Antibody Fv design against an Escherichia coli LprI family lysozyme inhibitor

Target sequence: RMAFANADSDLSTVWSKLTPAKKKDLLPSQRQWIKTKDAMCGKVSMQGTDAEVKKMVDCQTQMTLSRIAFLRKQ

Starting Fv: VH: EVQLQESGPGLVKPSQSLSLTCTVTGYSITIRYNWNWLRQLPGNKLEWMGYISFDGKTNYNPSLKRRISITRDTSKNQFFLQLNSVTTEDTATYYCARVETLTDDRMDYWGQGTSVTVSS VL: DIQMTQTTSSLSASLGDRVTISCRASQDIDKFLNWYQQKPDGTVKLLIYYTSELHSGVPSRFSGSGSGTDYSLTISNLDQDDIATYFCQQYYSSPFTFGGGTKLEIK

Here is the predicted structure of the unmutated complex.
């Protein structure tokens, strides 16, 4: 849970540092990425067994780290 | 679940400063989002006032820039509005709201609003 | 600043009706438009972002459309809970600006 919050904050930082023009170019893929992430991982929630929540959080974290890496190359 | 709640005095005298607090529960204001103040003036006029971002940077409506200050206390998970040199034209319902910034800017959680009257 | 205009300030309709609320921007805002619902007690909720994207938990009987300067919110199968004032808001450029609101009443 701490790992996801850290990844989420890092993503926000990377995105906030993009120029306005770059954000505009990337907005369609950013919208789609969020939809894909939530469909694959399940929306962030504390509902379910501890194992279900951990699986969702781990999935969310890994997809977020991958997105950070992608955005840093832009 | 995320909640925002405004608090502060409901009556302020002209020429004084208006000070409000937004208390946030269920999410740390340092992780993500822009943490905004808005107001609804008479006649349903909603006005965006400004925000303090998760990283502490501020952005203000140019119409208020000389009078407004937004600050925060991360240890209490609170952010604050100060509006200086108020007049009766600052009478409004004040809201705090969280704005998503990873995609489309949108206010996904609002406080309940607090009424402020500026009167002698 | 971009001016947002909702020319209809008040609307009256019956339960089960379909209503459309209009919003016009003073310039092209490229679909960067949100809709909010303000209940009579003053509480505000996000309904739609980016013209037509439903916010999580919003019933599908709400829909949005538009492009350029002209946008609309459609509410189908009106319910008692839909008594509210509806605001459009642009986020194309700072500062964020809102329409004047359309108050919906159920007769």
């Amino acid at each position: 849970r701490m790992a996801f919050a850290n990844a989420d904050s890092d993503l926000s930082t990377v995105w906030s540092k993009l120029t306005p023009a770059k954000k505009k170019d990337l907005l369609p893929s950013q919208r789609q990425w969020i939809k894909t992430k939530d469909a694959m991982c399940g929306k962030v929630s504390m509902q379910g067994t501890d194992a279900e929540v951990k699986k969702m959080v781990d999935c969310q974290t890994q997809m977020t780290l991958s997105r950070i890496a992608f955005l840093r190359k832009q | 679940e995320v909640q925002l709640q405004e608090s502060g005095p409901g009556l302020v005298k002209p020429s004084q400063s208006l000070s409000l607090t937004c208390t946030v529960t269920g999410y740390s204001i340092t992780i993500r989002y822009n943490w905004n103040w808005l107001r609804q003036l008479p006649g349903n006029k909603l006005e965006w006032m400004g925000y303090i971002s998760f990283d502490g940077k501020t952005n203000y409506n140019p119409s208020l820039k000389r009078r407004i200050s937004i600050t925060r206390d991360t240890s209490k998970n609170q952010f604050f509005l100060q509006l200086n040199s108020v007049t009766t034209e600052d009478t409004a319902t004040y809201y705090c709201a969280r704005v998503e910034t990873l995609t489309d800017d949108r206010m996904d959680y609002w406080g309940q609003g607090t009424s402020v009257t500026v009167s002698s | 600043d971009i001016q947002m205009t909702q020319t209809t300030s008040s609307l009256s309709a019956s339960l089960g009706d379909r209503v459309t609320i209009s919003c016009r921007a003073s310039q092209d805002i490229d679909k960067f438009l949100n809709w909010y619902q303000q209940k009579p007690d003053g509480t505000v909720k996000l309904l739609i972002y980016y013209t037509s994207e439903l916010h999580s938990g919003v019933p599908s009987r709400f829909s949005g459309s538009g492009s350029g300067t002209d946008y609309s919110l459609t509410i189908s199968n009106l319910d008692q809970d839909d008594i509210a004032t509806y605001f459009c808001q642009q986020y194309y450029s700072s500062p964020f600006t809102f329409g004047g609101g359309t108050k919906l009443e159920i007769k």

Antibody residues are marked HC (heavy chain) or LC (light chain) and numbered sequentially along each chain, not by an antibody scheme. Unmarked residues belong to the target. All structures were computed, and the effect of each mutation was inferred from those predictions rather than measured.

The site was a helical surface running from A5 to S16 and from K24 to K35. In the starting model, the HC I31 backbone hydrogen-bonded to S9, HC R32 formed a salt bridge with D8, and HC F54 lay against S12 and T13. CDR-H3 occupied the middle, with HC L102 against L11, S12 and W15 and HC D104 paired with R31. LC F32 met L27, LC Y50 met R31, and LC E53 paired with K35. Each step was made on the template, meaning the best design so far, and compared with it.

Step 1, HC D104P, was predicted to impair binding severely. The aspartate had rested against R31 and formed a salt bridge with it, whereas the variant could not be placed reliably on the target. Proline removes the charge and constrains the backbone, and either could have unsettled CDR-H3.

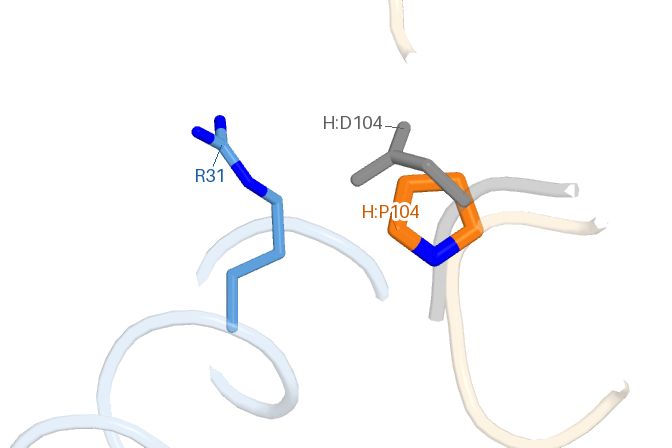
HC D104P beside R31, with the old side chain in gray, the new one in orange and target residues in blue. The close-ups each come from a single predicted structure, whose polar contacts are dashed; a bond that most other predictions lack is treated as absent in the text.

Step 2, HC I31H + T101A + L102H + T103S, scored far below the template. HC H102 gained hydrogen bonds to D8, but the pose shifted. HC H31 lost the backbone bond to S9 and only grazed V44, while the backbone bond to W15 passed from HC position 101 to HC S103, which lacked the threonine's packing on Q30, R31 and I34. HC R32 left D8 for D38, close to the like-charged K37. The rearrangement probably cost more than the new bonds supplied, though no single mutation could be blamed.

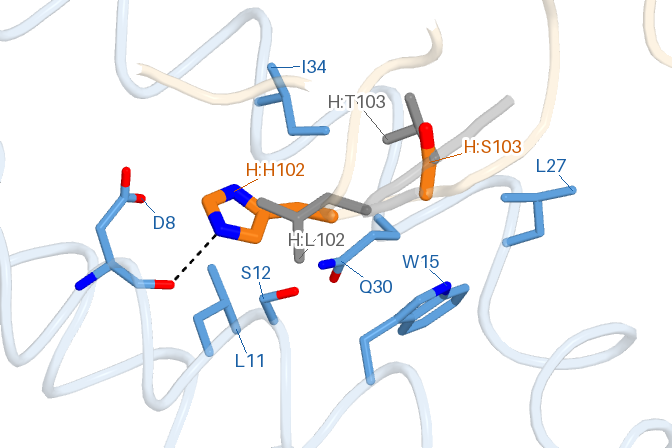
HC L102H + T103S with D8, L11, S12, W15, L27, Q30 and I34.

In step 3, HC T101I + LC D30A gave a better predicted binder and became the template. HC I101 kept the threonine's backbone hydrogen bond to W15, and LC position 30 had no steady target contact before or after. These contacts did not explain the gain or show which mutation produced it.

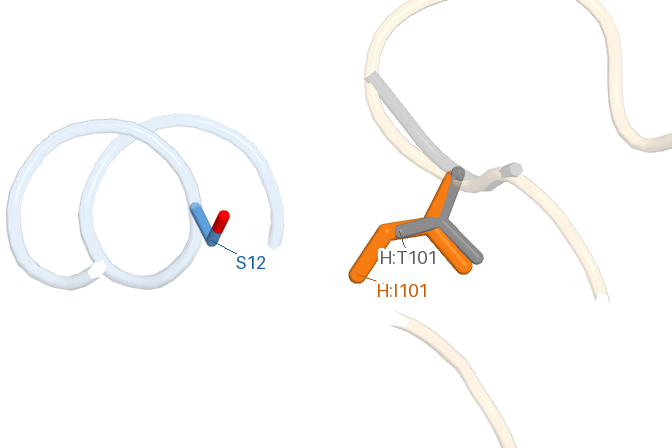
HC T101I near S12.

Step 4, HC Y27N + F54N, fell far below the template. HC F54 had covered S12 and T13, while HC Y27 had only brushed D8. No dependable pose was found with the asparagines. Replacing aromatic rings with small amides may have cost both interface packing and support for the loops.

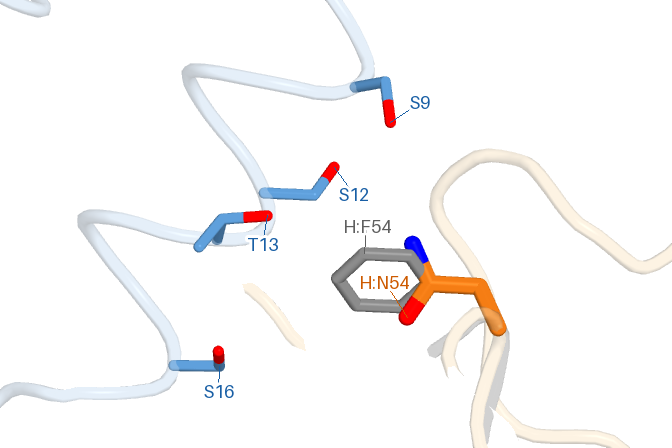
HC F54N, laid onto the earlier design's pose, with S9, S12, T13 and S16.

Step 5, HC T103V + LC Y50W, produced a much poorer predicted binder. Both original residues had packed against R31, with HC T103 also reaching Q30 and I34, and the variant's placement was uncertain. Valine lacks threonine's hydroxyl and tryptophan is bulkier than tyrosine, so lost polarity or crowding near R31 could have been responsible.

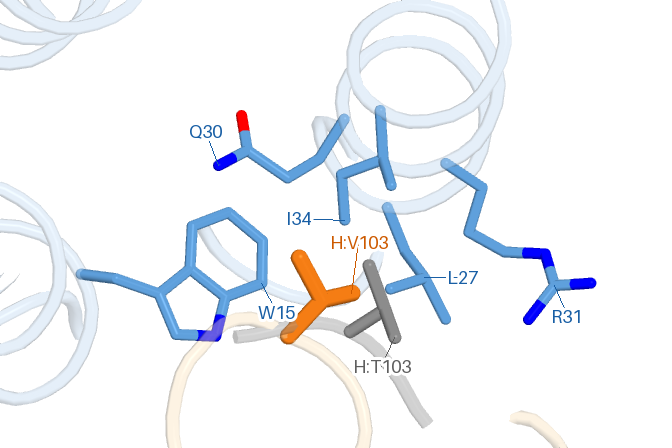
HC T103V among W15, L27, Q30, R31 and I34.

HC I31N, in step 6, scored far below the template and left no reliable pose. The isoleucine had bonded to S9 through its backbone, which asparagine could in principle also do. Its branched, nonpolar side chain may therefore have helped hold CDR-H1 in position.

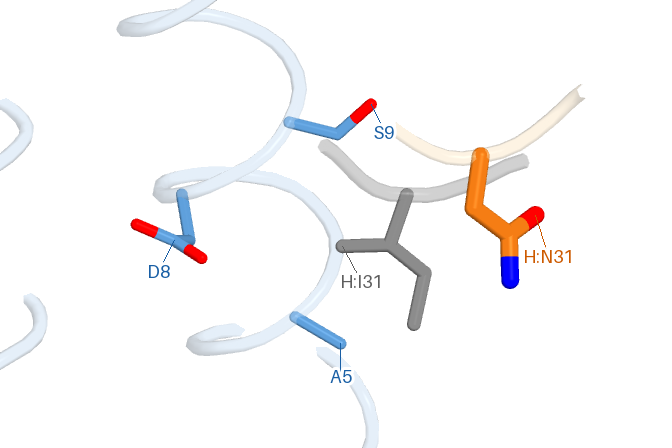
HC I31N near A5, D8 and S9.

Step 7, HC L102Q + LC F32Y + LC Y50F + LC Y92D, was predicted to improve binding, and all four mutations were carried forward. HC Q102 gave up leucine's packing on W15 but retained the contacts with L11 and S12 and the backbone bond to Q30. It added hydrogen bonds to S12 and to the side chain and backbone of D8, a good fit for an amide that can both donate and accept. LC D92 traded packing on K24 for a salt bridge while keeping its backbone bond to that lysine.

The aromatic swaps preserved their contacts, LC Y32 with K24 and L27 and LC F50 with R31. Elsewhere, HC R32 lost packing on D8 and S12, and HC T103 on Q30. The new polar interactions plausibly outweighed these losses, but their contributions were not separated.

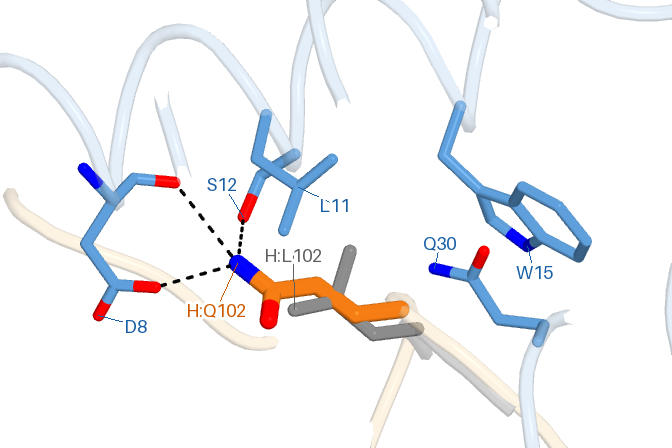
HC L102Q with D8, L11, S12, W15 and Q30.

Step 8, LC E53K + D92Q, was predicted to weaken binding greatly. LC E53 had paired with K35 and LC D92 with K24, and the variant had no trustworthy pose. Removing both acids and introducing a lysine near K35 probably spoiled the charge match with this basic stretch of the target.

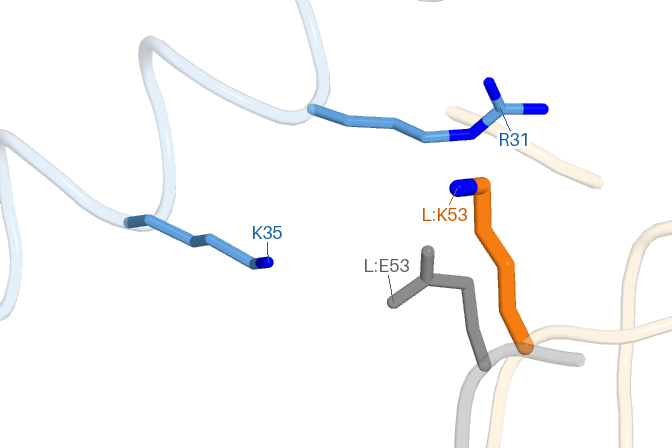
LC E53K beside R31 and K35.

In step 9, HC Y27D scored well below the template, by a large margin. The tyrosine's faint contact with D8 disappeared, as did the backbone bond from HC I31 to S9. HC R32 gained packing on D8 and a backbone bond to S12, and HC T103 regained Q30. Changes in the neighbors suggested that the tyrosine helped set the shape of CDR-H1.

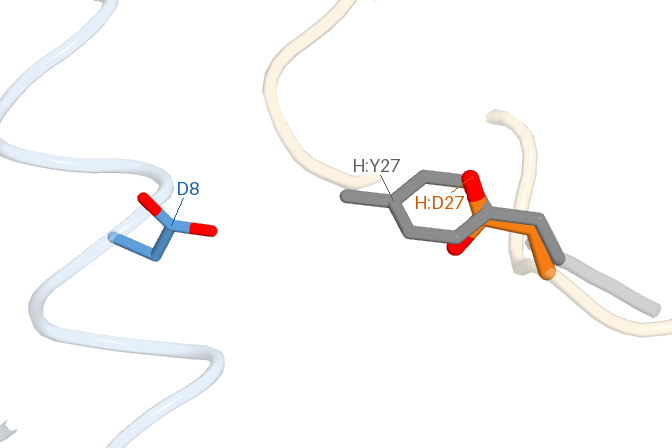
HC Y27D near D8.

Step 10, HC I101H + Q102V, yielded a far poorer predicted binder. The template had bonded to W15 through the HC I101 backbone and to D8 and S12 through HC Q102, but the variant could not be positioned with confidence. Valine cannot supply glutamine's side-chain hydrogen bonds, although the histidine may also have contributed.

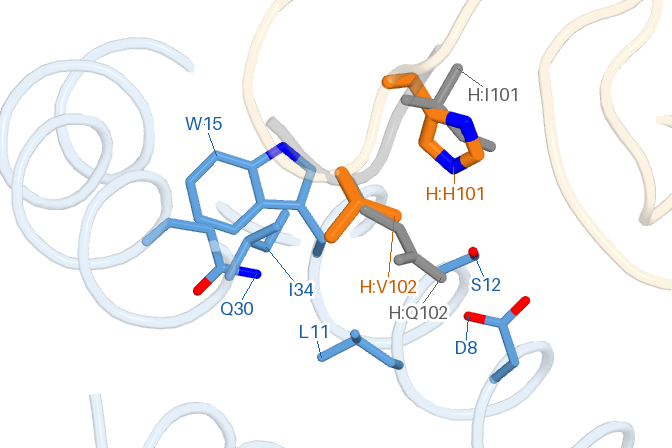
HC I101H + Q102V with D8, L11, S12, W15, Q30 and I34.

Step 11, HC I31N + HC F54T + HC D104E + LC E53D, scored far below the template and gave no dependable pose. The original residues had contacted S9, S12 and T13, R31, and K35, respectively. The acid swaps kept their charge but altered their reach. Since HC I31N alone had been very damaging on an earlier template, this result said little about the other mutations.

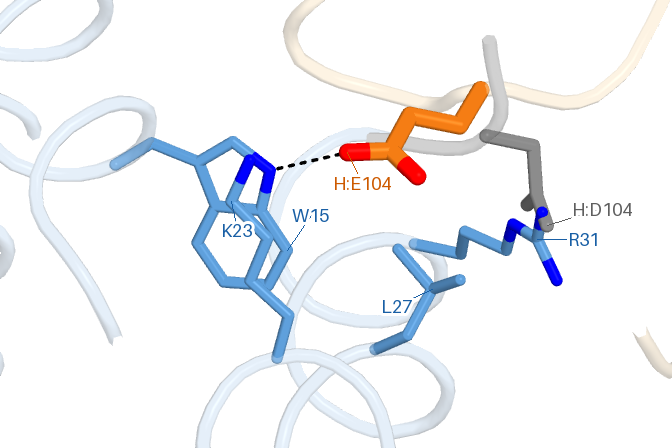
HC D104E with W15, K23, L27 and R31.

Step 12, LC Y32D, was a poorer predicted binder. The aspartate formed a salt bridge with R31 but lost the ring's packing against K24 and L27. Covering those side chains, as phenylalanine had also done, appeared more useful than offering R31 another acidic partner.

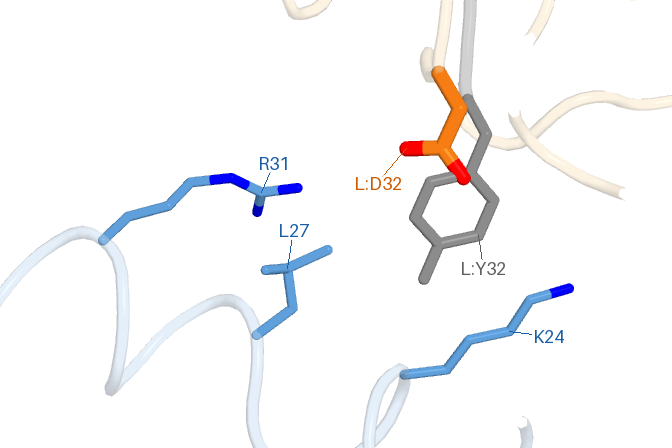
LC Y32D with K24, L27 and R31.

In step 13, HC I31P + F54G + T103D + D104T was predicted to impair binding heavily. HC P31 touched S9 without the backbone bond, HC G54 lost the contacts with S12 and T13, and HC T104 met L27 instead of pairing with R31. LC D92 also lost its backbone bond to K24. HC D103 stayed on I34 and added packing on R31 and a backbone bond to W15, but these and other new contacts apparently did not compensate.

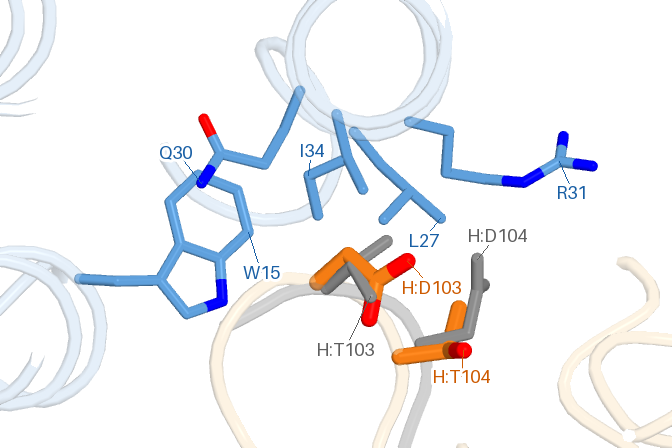
HC T103D + D104T among W15, L27, Q30, R31 and I34.

HC Y27F, in step 14, scored below the template. Removing the hydroxyl ended the marginal contact with D8, which hardly explained the drop. The penalty was smaller than with aspartate, suggesting that the ring and the hydroxyl both helped.

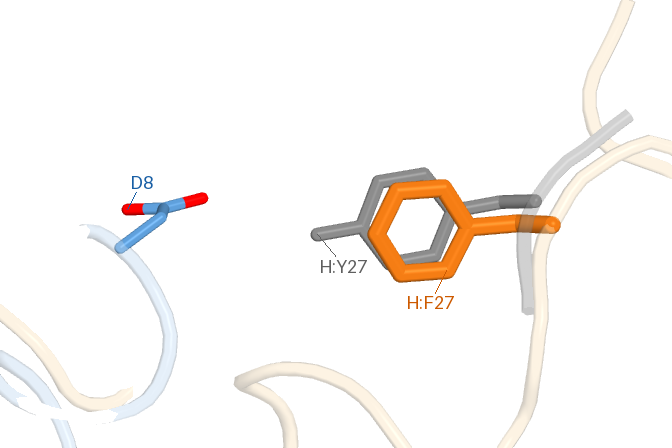
HC Y27F near D8.

Step 15, HC Q102M, made a much poorer predicted binder with no reliable pose. Methionine has similar reach but cannot reproduce the amide's bonds to D8 and S12, which supported a role for them in this template. Leucine had been tolerated earlier, so shape or surrounding residues probably mattered too.

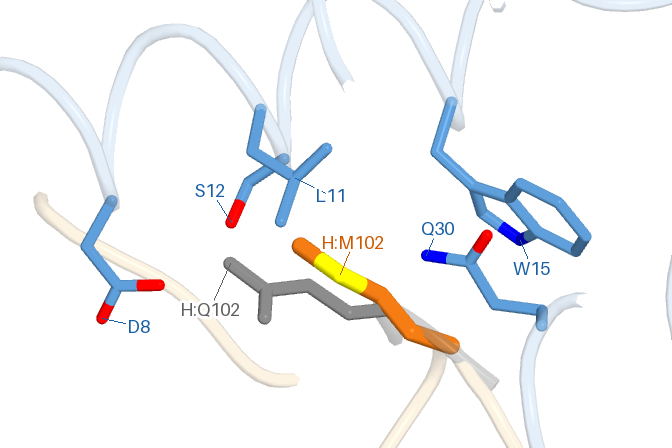
HC Q102M with D8, L11, S12, W15 and Q30.

Step 16, HC I101T, scored above the template and was kept. The restored threonine hydrogen-bonded to S12, replacing isoleucine's backbone bond to W15. Threonine had not made this bond in the starting design, so its value may have depended on the new neighbor, HC Q102. Alternatively, the gain in step 3 may have come from LC D30A.

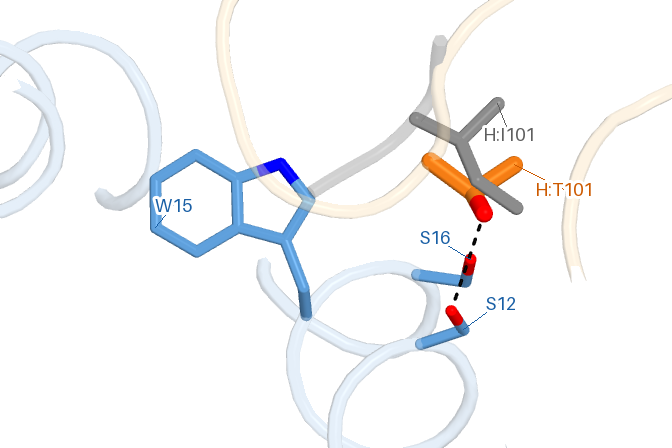
HC I101T with S12, W15 and S16.

The best design overall came from step 16 and carried HC L102Q and LC D30A + F32Y + Y50F + Y92D. It had a confidently modelled interface and was a far better predicted binder than the starting Fv.

Final Fv: VH: EVQLQESGPGLVKPSQSLSLTCTVTGYSITIRYNWNWLRQLPGNKLEWMGYISFDGKTNYNPSLKRRISITRDTSKNQFFLQLNSVTTEDTATYYCARVETQTDDRMDYWGQGTSVTVSS VL: DIQMTQTTSSLSASLGDRVTISCRASQDIAKYLNWYQQKPDGTVKLLIYFTSELHSGVPSRFSGSGSGTDYSLTISNLDQDDIATYFCQQYDSSPFTFGGGTKLEIK

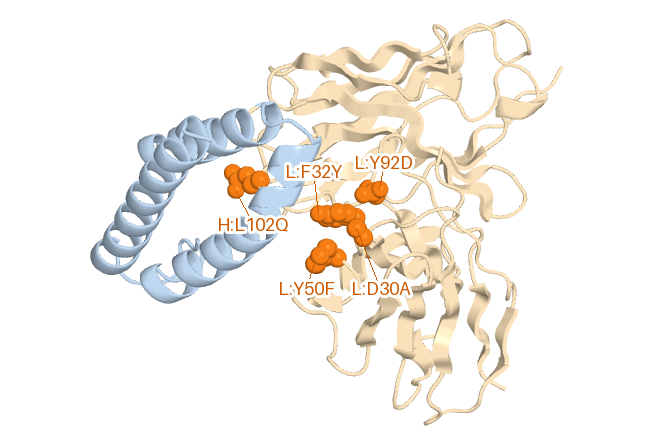
The whole final complex, with the target in pale blue, the binder in pale orange and side chains that differ from the start as orange spheres.

The predictions favored a polar CDR-H3 tip, with glutamine at HC 102 bonding to D8 and S12, threonine at HC 101 reaching S12, and HC T103 against I34. Charges were matched by HC R32 opposite D8 and by acids at HC 104, LC 53 and LC 92 opposite R31, K35 and K24. Aromatic rings covered K24 and L27 from LC 32, R31 from LC 50, and S12 and T13 from HC 54. Support for HC 54, HC 103, LC 50, LC 53 and LC 92 came only from combined mutations, and HC R32 was never varied.

The predictions also favored retaining HC Y27 and HC I31, although their side chains made little direct contact. They argued against proline at HC 104, methionine in place of HC Q102, stripping acids from the light chain's contacts with the target lysines, and trading the LC 32 ring for an extra salt bridge.